Client: What is the target, and where does the binder sit on it?

Consultant: The target is CbpM, a bacterial chaperone modulatory protein. The binder, a nanobody, covers a site made of helices and the neighbouring loops and strands, where hydrophobic side chains lie among several glutamates.

Client: Here is the target sequence: MANVTVTFTITEFCLHTGISEEELNEIVGLGVVEPREIQETTWVFDDHAAIVVQRAVRLRHELALDWPGIAVALTLMDDIAHLKQENRLLRQRLSRFVAHP

And here is the starting nanobody: QVQLQESGGGLVQAGGSLRLSCAASGFTFSSNTMGWYRQAPGKEREFVAAILSSGSTSYADSVKGRFTISRDNAKNTVYLQMNSLKPEDTAVYYCAAIFPRSGTLEAYWGQGTQVTVSS

Predicted structure:
């Protein structure tokens, strides 16, 4: 069957996301993104990977951090989002018993 | 300078197993993609397996289910466990440190270790 999955080679991915090959190697090594598959002559990335990297590039510009700093920031932001959601759910459970200010 | 030293090759009967090791130095092992390639006499070098720094793996179709790549970042060592070996697996096996360059993947290569599978 035909597959409509968008994929990128190294060159296409770097052009699409605006990073260099050196930056790509670094962020793959940091776990910010990983290739969908490794072929003999290239890495293959999907469009989800491109979205992740585009977000990372925007944050790096905004925060003026190096790639290790961005990798830590992304992890912490995910943790904060999780904790905020958990806190919201716990507050909803408690609202049956107390009035909020 | 990048140095890769393979070991564990040898002669084994079909259906047997071997475990290859590759000791690495001269680069940040834990941050690099590592792989195994092989070259049979008269053939081009071909991809066998790769492992990302994350631990995620990829395999050639011809070895899926039989070979397992792994890494030990504390020892700067990558392994290839080869089970259910076939005569077609006979080749020199090369350890590689893999990185993107010039729009392709390039590698630093080891010297290779011979694996011979007799029928």
């Amino acid at each position: 069957m035909a597959n409509v999955t968008v994929t990128f080679t190294i060159t296409e991915f770097c052009l699409h996301t605006g990073i260099s090959e050196e930056e790509l190697n670094e962020i793959v090594g940091l776990g910010v993104v990983e290739p969908r598959e490794i072929q003999e002559t290239t890495w293959v990335f999907d469009d989800h990977a491109a979205i992740v990297v585009q977000r990372a590039v925007r944050l790096r510009h905004e925060l003026a951090l190096d790639w290790p700093g961005i990798a830590v920031a992304l992890t912490l932001m995910d943790d904060i989002a999780h904790l905020k959601q958990e806190n919201r759910l716990l507050r909803q459970r408690l609202s049956r018993f107390v009035a909020h200010p | 300078q990048v140095q890769l030293q393979e070991s564990g090759g040898g002669l084994v009967q079909a259906g047997g197993s071997l475990r290859l090791s590759c000791a690495a130095s001269g680069f940040t092992f834990s941050s690099n993609t590592m792989g195994w390639y092989r070259q049979a006499p008269g053939k081009e070098r071909e991809f066998v397996a790769a492992i990302l720094s994350s631990g995620s793996t990829s395999y050639a179709d011809s070895v899926k289910g039989r070979f397992t790549i792994s890494r030990d970042n504390a020892k700067n060592t990558v392994y290839l466990q080869m089970n259910s070996l076939k005569p077609e697996d006979t080749a020199v096996y090369y350890c590689a440190a893999i990185f993107p360059r010039s729009g392709t993947l390039e590698a630093y290569w080891g010297q290779g270790t011979q694996v011979t599978v007799s029928s």

Consultant: Numbering runs sequentially along each chain, not by an antibody scheme. All the structures and changes in binding we discuss are computed, and none is measured.

Client: The first trial is S31I, in CDR1. What happens?

Consultant: The variant is predicted to bind more tightly. The binder's Ser31 only grazes target Gly29, whereas isoleucine rests against both Glu26 and Gly29. The larger nonpolar side chain probably covers more of that helix. S31I is carried forward.

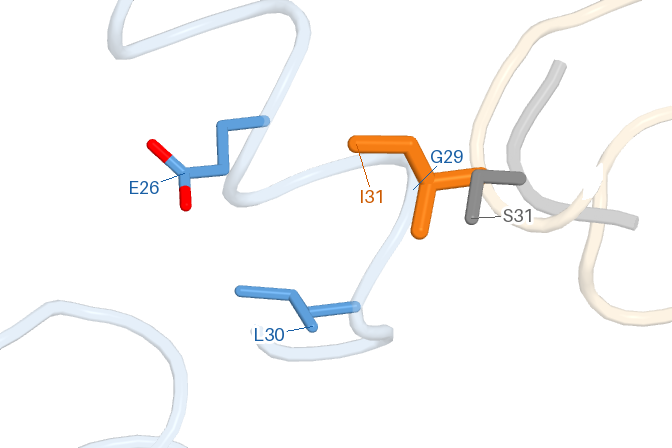
S31I beside target Glu26, Gly29 and Leu30, with the old side chain in gray, the new one in orange and the target's residues in blue. Dashes in these pictures mark polar contacts in a single prediction; the description keeps to bonds found in a majority of the models.

Client: What about S56D, in CDR2?

Consultant: It is predicted to bind far more weakly than the best design so far. Serine hydrogen-bonds to target Glu34, while the aspartate variant cannot be placed reliably on the target. Replacing a hydrogen-bond donor with a negative charge beside a glutamate is a likely cause. Serine stays.

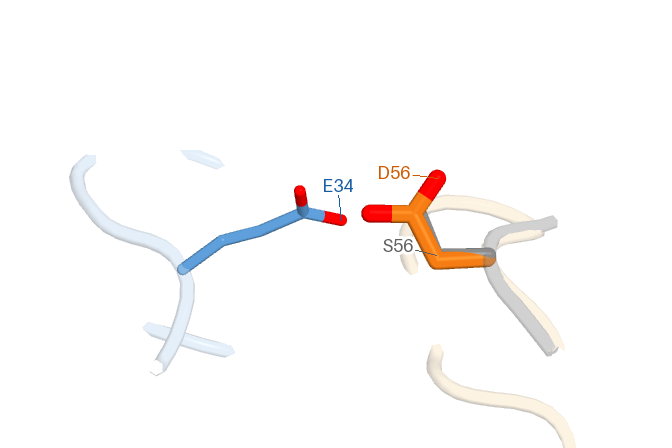
S56D laid onto the earlier design's pose, with target Glu34.

Client: And S53D, in the same loop?

Consultant: This one is also predicted to bind far more weakly, and is dropped. The binder's Ser53 lies against target Gly29 and hydrogen-bonds to its backbone. Aspartate yields no dependable model of the complex, so I can only infer that a larger, charged group fits poorly so near the target's main chain.

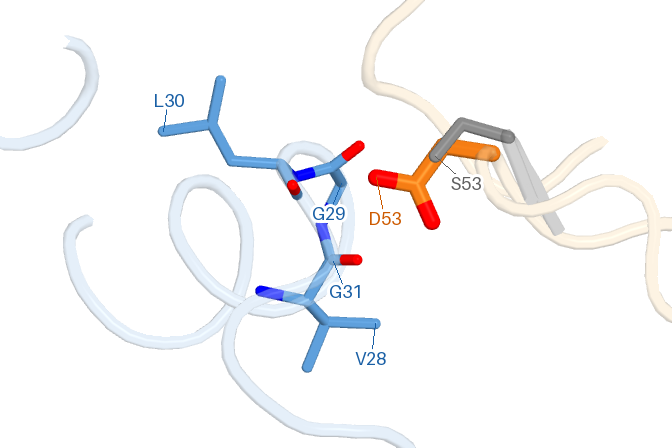
S53D laid onto the earlier design's pose, with target Val28, Gly29, Leu30 and Gly31.

Client: How does I31T fare?

Consultant: Predicted binding is about the same. Threonine keeps the contact with target Gly29 but not Glu26, and the binder's Asn32 loses its hydrogen bond to target Asn25. The contacts don't explain why those losses cost so little. Isoleucine is retained.

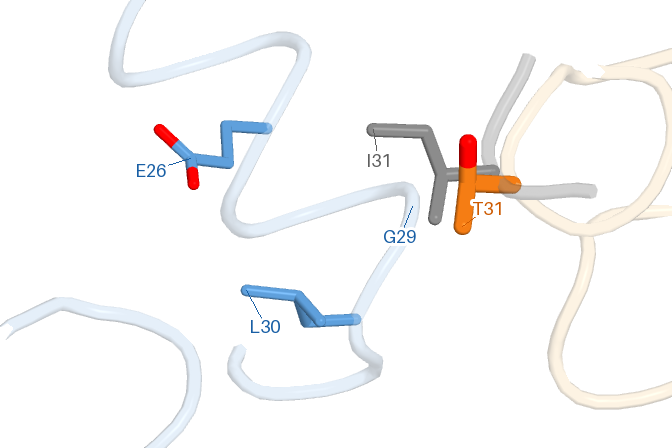
I31T with target Glu26, Gly29 and Leu30.

Client: What does S56K do?

Consultant: With lysine, the nanobody is predicted to bind more tightly. In place of serine's hydrogen bond to target Glu34, lysine lies along Glu34 and Ile38 and hydrogen-bonds to the backbone of Pro35 and Arg36. The binder's Leu52 also trades contact with target Glu34 for Trp43. Reach and a positive charge plausibly suit this acidic spot, which fits the aspartate result. S56K joins S31I in the best design so far.

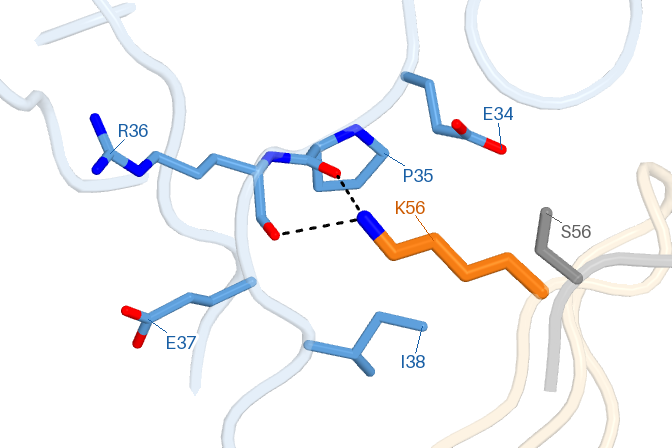
S56K with target Glu34, Pro35, Arg36 and Ile38.

Client: The next trial is P100H, in CDR3.

Consultant: That variant is predicted to bind far more weakly. Proline nestles among the target's Ile10, Glu21, Asn25 and Trp43, and with histidine no trustworthy binding arrangement emerges. The bigger ring may not fit, and the loop may depend on proline's restricted backbone. Proline stays.

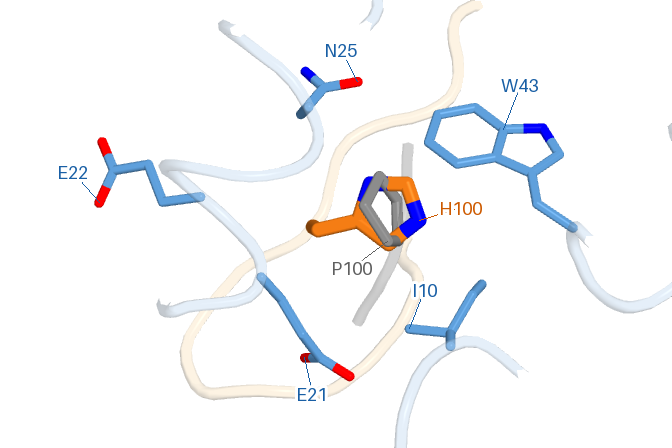
P100H laid onto the earlier design's pose, with target Ile10, Glu21, Asn25 and Trp43.

Client: And T104G, further along CDR3?

Consultant: It is predicted to bind more weakly, so it is set aside. Threonine hydrogen-bonds to the backbone of target Thr41, while glycine only brushes Ile10, Thr41 and Thr42. The binder's Pro100 and Gly103 lose their contacts with target Glu21, although its Ser102 gains a hydrogen bond there and its Thr33 meets target Trp43. Glycine's flexibility may let the loop settle less favorably.

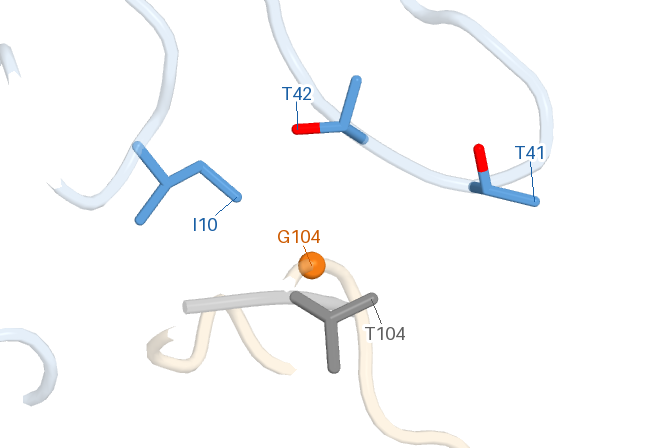
T104G with target Ile10, Thr41 and Thr42.

Client: What comes of P100V?

Consultant: The design is predicted to bind far more weakly. Valine touches the same target residues as proline and even adds a backbone hydrogen bond to Asn25, while the binder's Asn32 loses its own bond to that residue. This hardly accounts for so large a drop, which suggests that proline's shape or rigidity matters. The mutation is not kept.

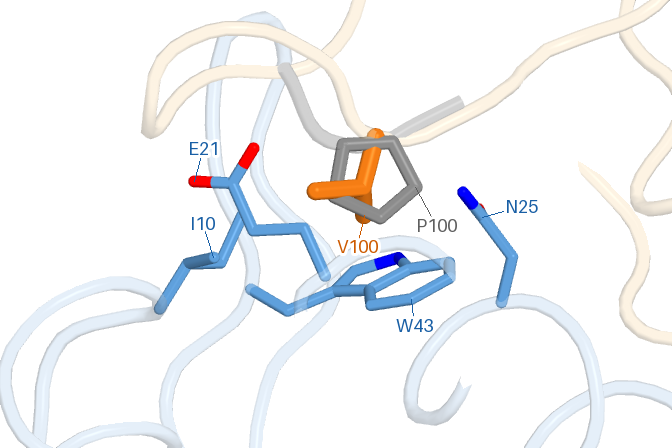
P100V with target Ile10, Glu21, Asn25 and Trp43.

Client: How about L105D, also in CDR3?

Consultant: Aspartate gives a design predicted to bind far more weakly. Leucine sits against the target's Ile10, Thr41, Thr42 and Trp43, and its backbone hydrogen-bonds to that of Thr41. The variant has no reliable placement, but burying a carboxylate against isoleucine and tryptophan would probably be costly. Leucine stays.

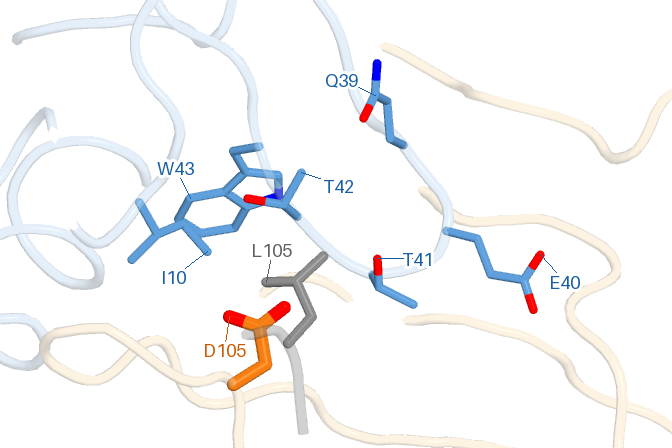
L105D laid onto the earlier design's pose, with target Ile10, Thr41, Thr42 and Trp43.

Client: Back in CDR2, what does K56H give?

Consultant: It is predicted to bind more weakly. Histidine hydrogen-bonds to target Glu34 and still meets Ile38, and the binder's Leu52 regains contact with Glu34. However, lysine's bonds to the backbone of target Pro35 and Arg36 are gone. Being shorter and mostly uncharged, histidine seems a poorer match, and lysine is kept.

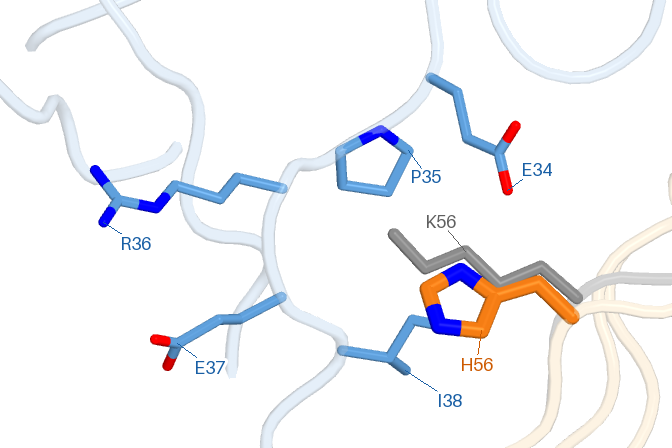
K56H with target Glu34, Pro35, Arg36 and Ile38.

Client: What is the result for T104R?

Consultant: Predicted binding is essentially unchanged. Arginine gives up threonine's hydrogen bond to the backbone of target Thr41 and only skims Ile10, Glu21 and Thr41. That bond therefore looks dispensable, and glycine's drawback may lie more in its flexibility. The best design so far keeps threonine.

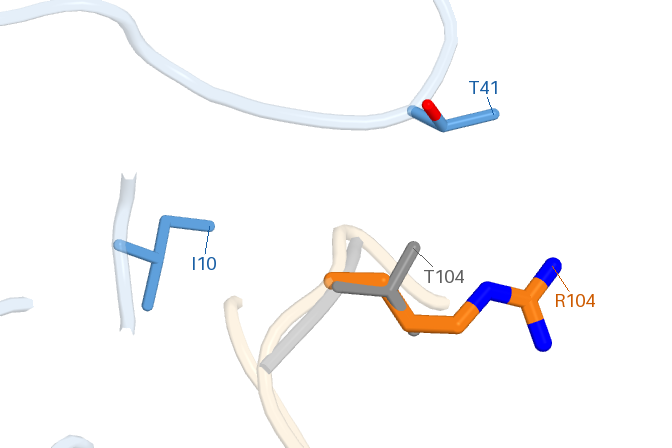
T104R with target Ile10 and Thr41.

Client: And S53G, in CDR2?

Consultant: This variant is predicted to bind more tightly, though the contacts don't show why. Glycine loses serine's hydrogen bond to target Gly29 and scarcely meets that residue. The binder's Leu52 also leaves target Trp43, and its Ser54 and Lys56 lose hydrogen bonds to target Glu34 and Arg36, respectively. Perhaps glycine relieves crowding or allows an easier turn, which would fit the aspartate result here. S53G is carried forward with S31I and S56K.

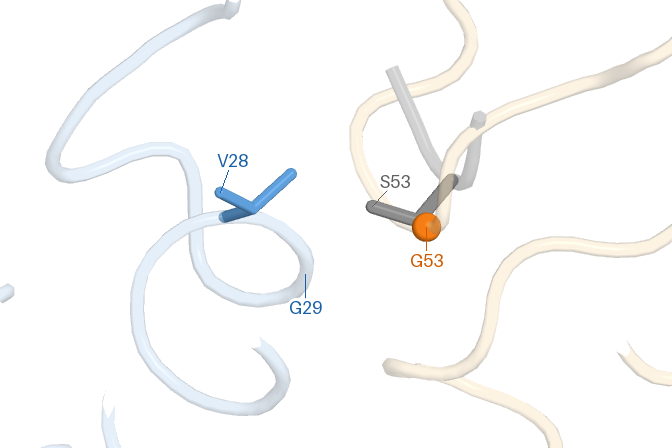
S53G with target Val28 and Gly29.

Client: What happens with T104E?

Consultant: It is predicted to bind about as tightly as the best design so far. In that design threonine makes only glancing contact with target Ile10 and Thr41, and glutamate does likewise. The position seems to tolerate either charge, probably because it lies at the edge of the interface. Threonine remains.

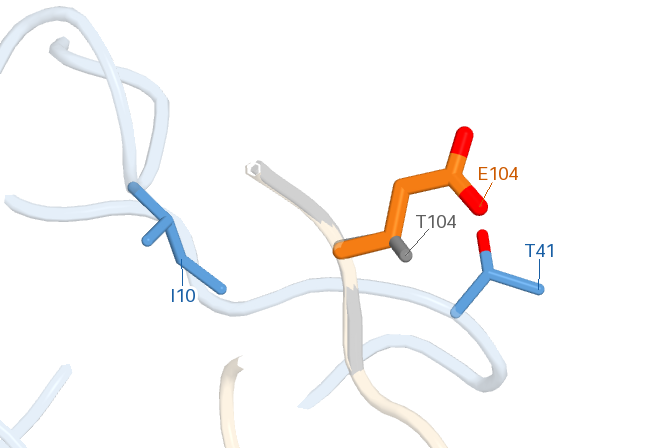
T104E with target Ile10 and Thr41.

Client: The next trial combines N32Y in CDR1 with I98L and T104R in CDR3. How does it do?

Consultant: Together they give a design predicted to bind more tightly, and all three are kept. Tyrosine replaces asparagine's hydrogen bond to target Asn25 with a light touch. Leucine, like the isoleucine before it, hardly reaches Asn25. Arginine grazes target Glu21 as well as the Ile10 and Thr41 that threonine brushes. These contacts don't explain the gain, and no single mutation can take the credit.

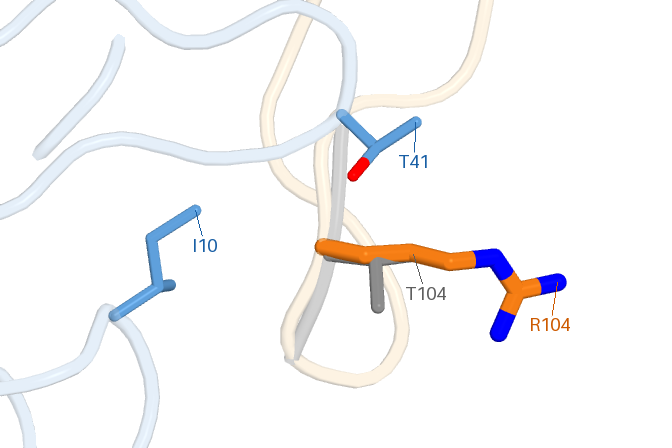
T104R with target Ile10 and Thr41.

Client: What about L52F in CDR2, with R101E and R104T in CDR3?

Consultant: That combination is predicted to bind far more weakly and is discarded. The contacts change little: phenylalanine meets the target's Val28, Pro35 and Ile38 just as leucine does, binder position 101 stays in faint contact with target Glu21, and position 104 loses its own faint contact there. Removing two arginines and adding a glutamate near an acidic surface could hurt, as could the bulkier ring, but the effects can't be separated.

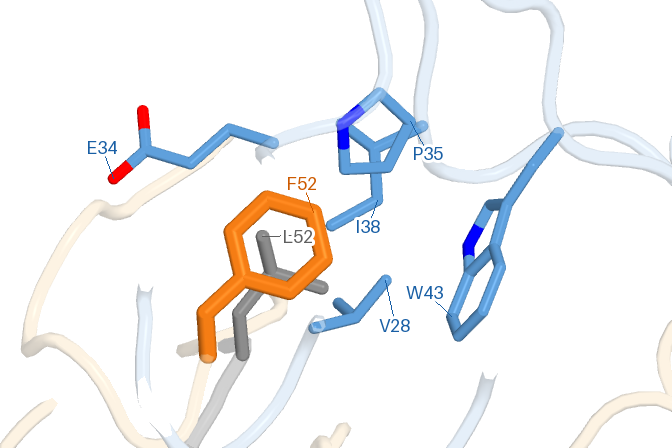
L52F with target Val28, Glu34, Pro35, Ile38 and Trp43.

Client: P100V comes up again, now on the best design so far. What is the outcome?

Consultant: Once more it is predicted to bind far more weakly. Here proline touches target Leu24 in addition to Ile10, Glu21, Asn25 and Trp43. Valine adds its backbone hydrogen bond to Asn25 but misses Leu24, and the binder's Ile31 loses contact with target Glu26. The same result in two backgrounds supports a specific need for proline, which stays.

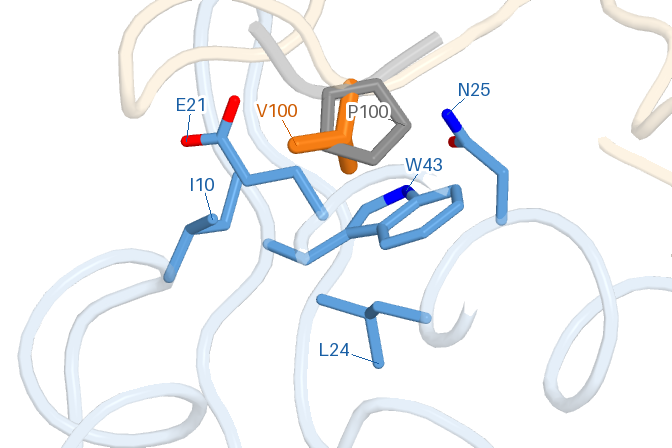
P100V with target Ile10, Glu21, Leu24, Asn25 and Trp43.

Client: And T33S in CDR1, together with P100K and L105V?

Consultant: The triple variant is predicted to bind far more weakly and is not kept. Beforehand, the binder's Thr33 just reaches target Trp43, while its Pro100 and Leu105 both press against target Ile10 and Trp43. Afterward, the modelled complex is too uncertain to read. Disturbing that hydrophobic patch is a plausible cause, though this trial can't apportion the blame.

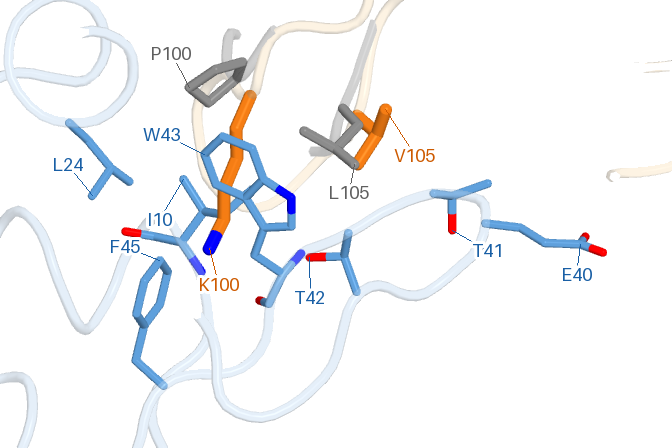
P100K and L105V laid onto the earlier design's pose, with target Ile10, Leu24, Thr41, Thr42 and Trp43.

Client: How does I31Y compare?

Consultant: There is no real change in predicted binding. Isoleucine by now lies against the target's Asn25, Glu26, Gly29 and Leu30, while tyrosine contacts only Glu26 and Leu30. Its broad ring may make up the difference. Along with the threonine result, this suggests a tolerant position. Isoleucine is retained.

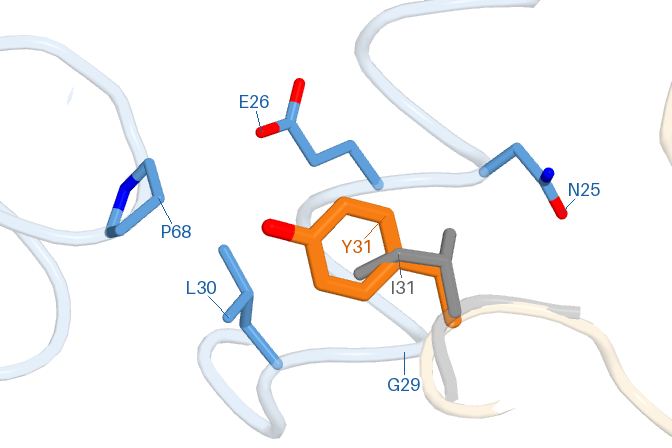
I31Y with target Asn25, Glu26, Gly29 and Leu30.

Client: And Y32K, next to it?

Consultant: With lysine there, the design is predicted to bind far more weakly. Both side chains have only marginal contact with target Asn25, so direct contacts offer no explanation. Elsewhere, the binder's Ile31 loses target Glu26, its Ser54 swaps a backbone bond with target Gly29 for a hydrogen bond to Glu34, and its Ser58 gains one to the backbone of target Ile38. Tyrosine may help hold the binder's loops in position, and it stays.

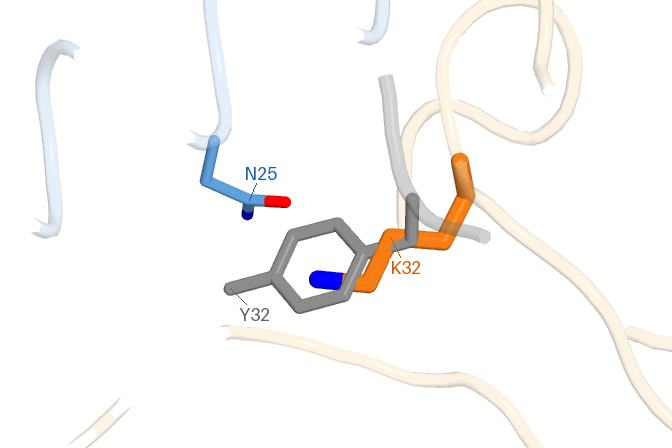
Y32K with target Asn25.

Client: Which design comes out best overall?

Consultant: The one carrying S31I, N32Y, S53G, S56K, I98L and T104R. It is predicted to bind far more tightly than the start, and its interface is modelled with confidence.

Its sequence is: QVQLQESGGGLVQAGGSLRLSCAASGFTFSIYTMGWYRQAPGKEREFVAAILGSGKTSYADSVKGRFTISRDNAKNTVYLQMNSLKPEDTAVYYCAALFPRSGRLEAYWGQGTQVTVSS

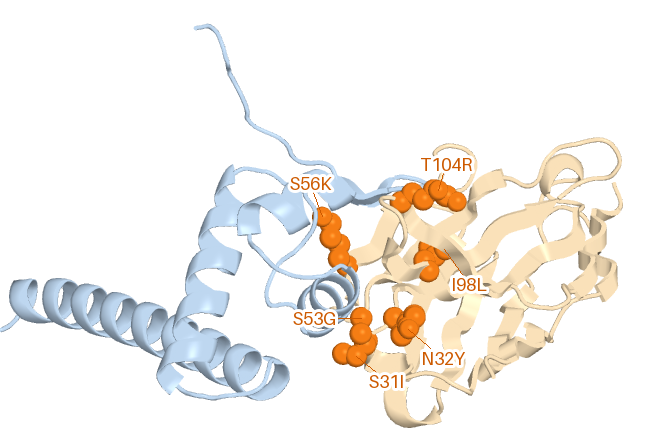
The whole final complex, with the target in pale blue, the binder in pale orange and the side chains that differ from the start as orange spheres.

Client: So what does this target want from a binder?

Consultant: In CDR3, the predictions favor proline at 100 and leucine at 105, which together cover the target's Ile10 and Trp43. Backbone hydrogen bonds flank this patch, from the binder's Ser102 and Gly103 to target Glu21 and from its Leu105 to target Thr41.

In CDR2, they favor glycine at 53 and a long, positive side chain at 56, where the final model has lysine forming a salt bridge with target Glu34 and a hydrogen bond to the backbone of Pro35. The binder's Leu52 and Ser58 lie against target Ile38, while its Ser54 and framework Tyr37 bond to the target backbone at Gly29 and Glu40, respectively, though no trial isolates their roles.

In CDR1, position 31 does better with something larger than serine, with isoleucine, threonine and tyrosine about level. Tyrosine at 32 is favored as part of a set with leucine at 98 and arginine at 104, although 104 alone takes threonine, arginine or glutamate about equally well.

The predictions argue against aspartate at binder positions 53, 56 or 105, histidine at 56, lysine at 32, glycine at 104, the combination of L52F, R101E and R104T, and every replacement tried for Pro100.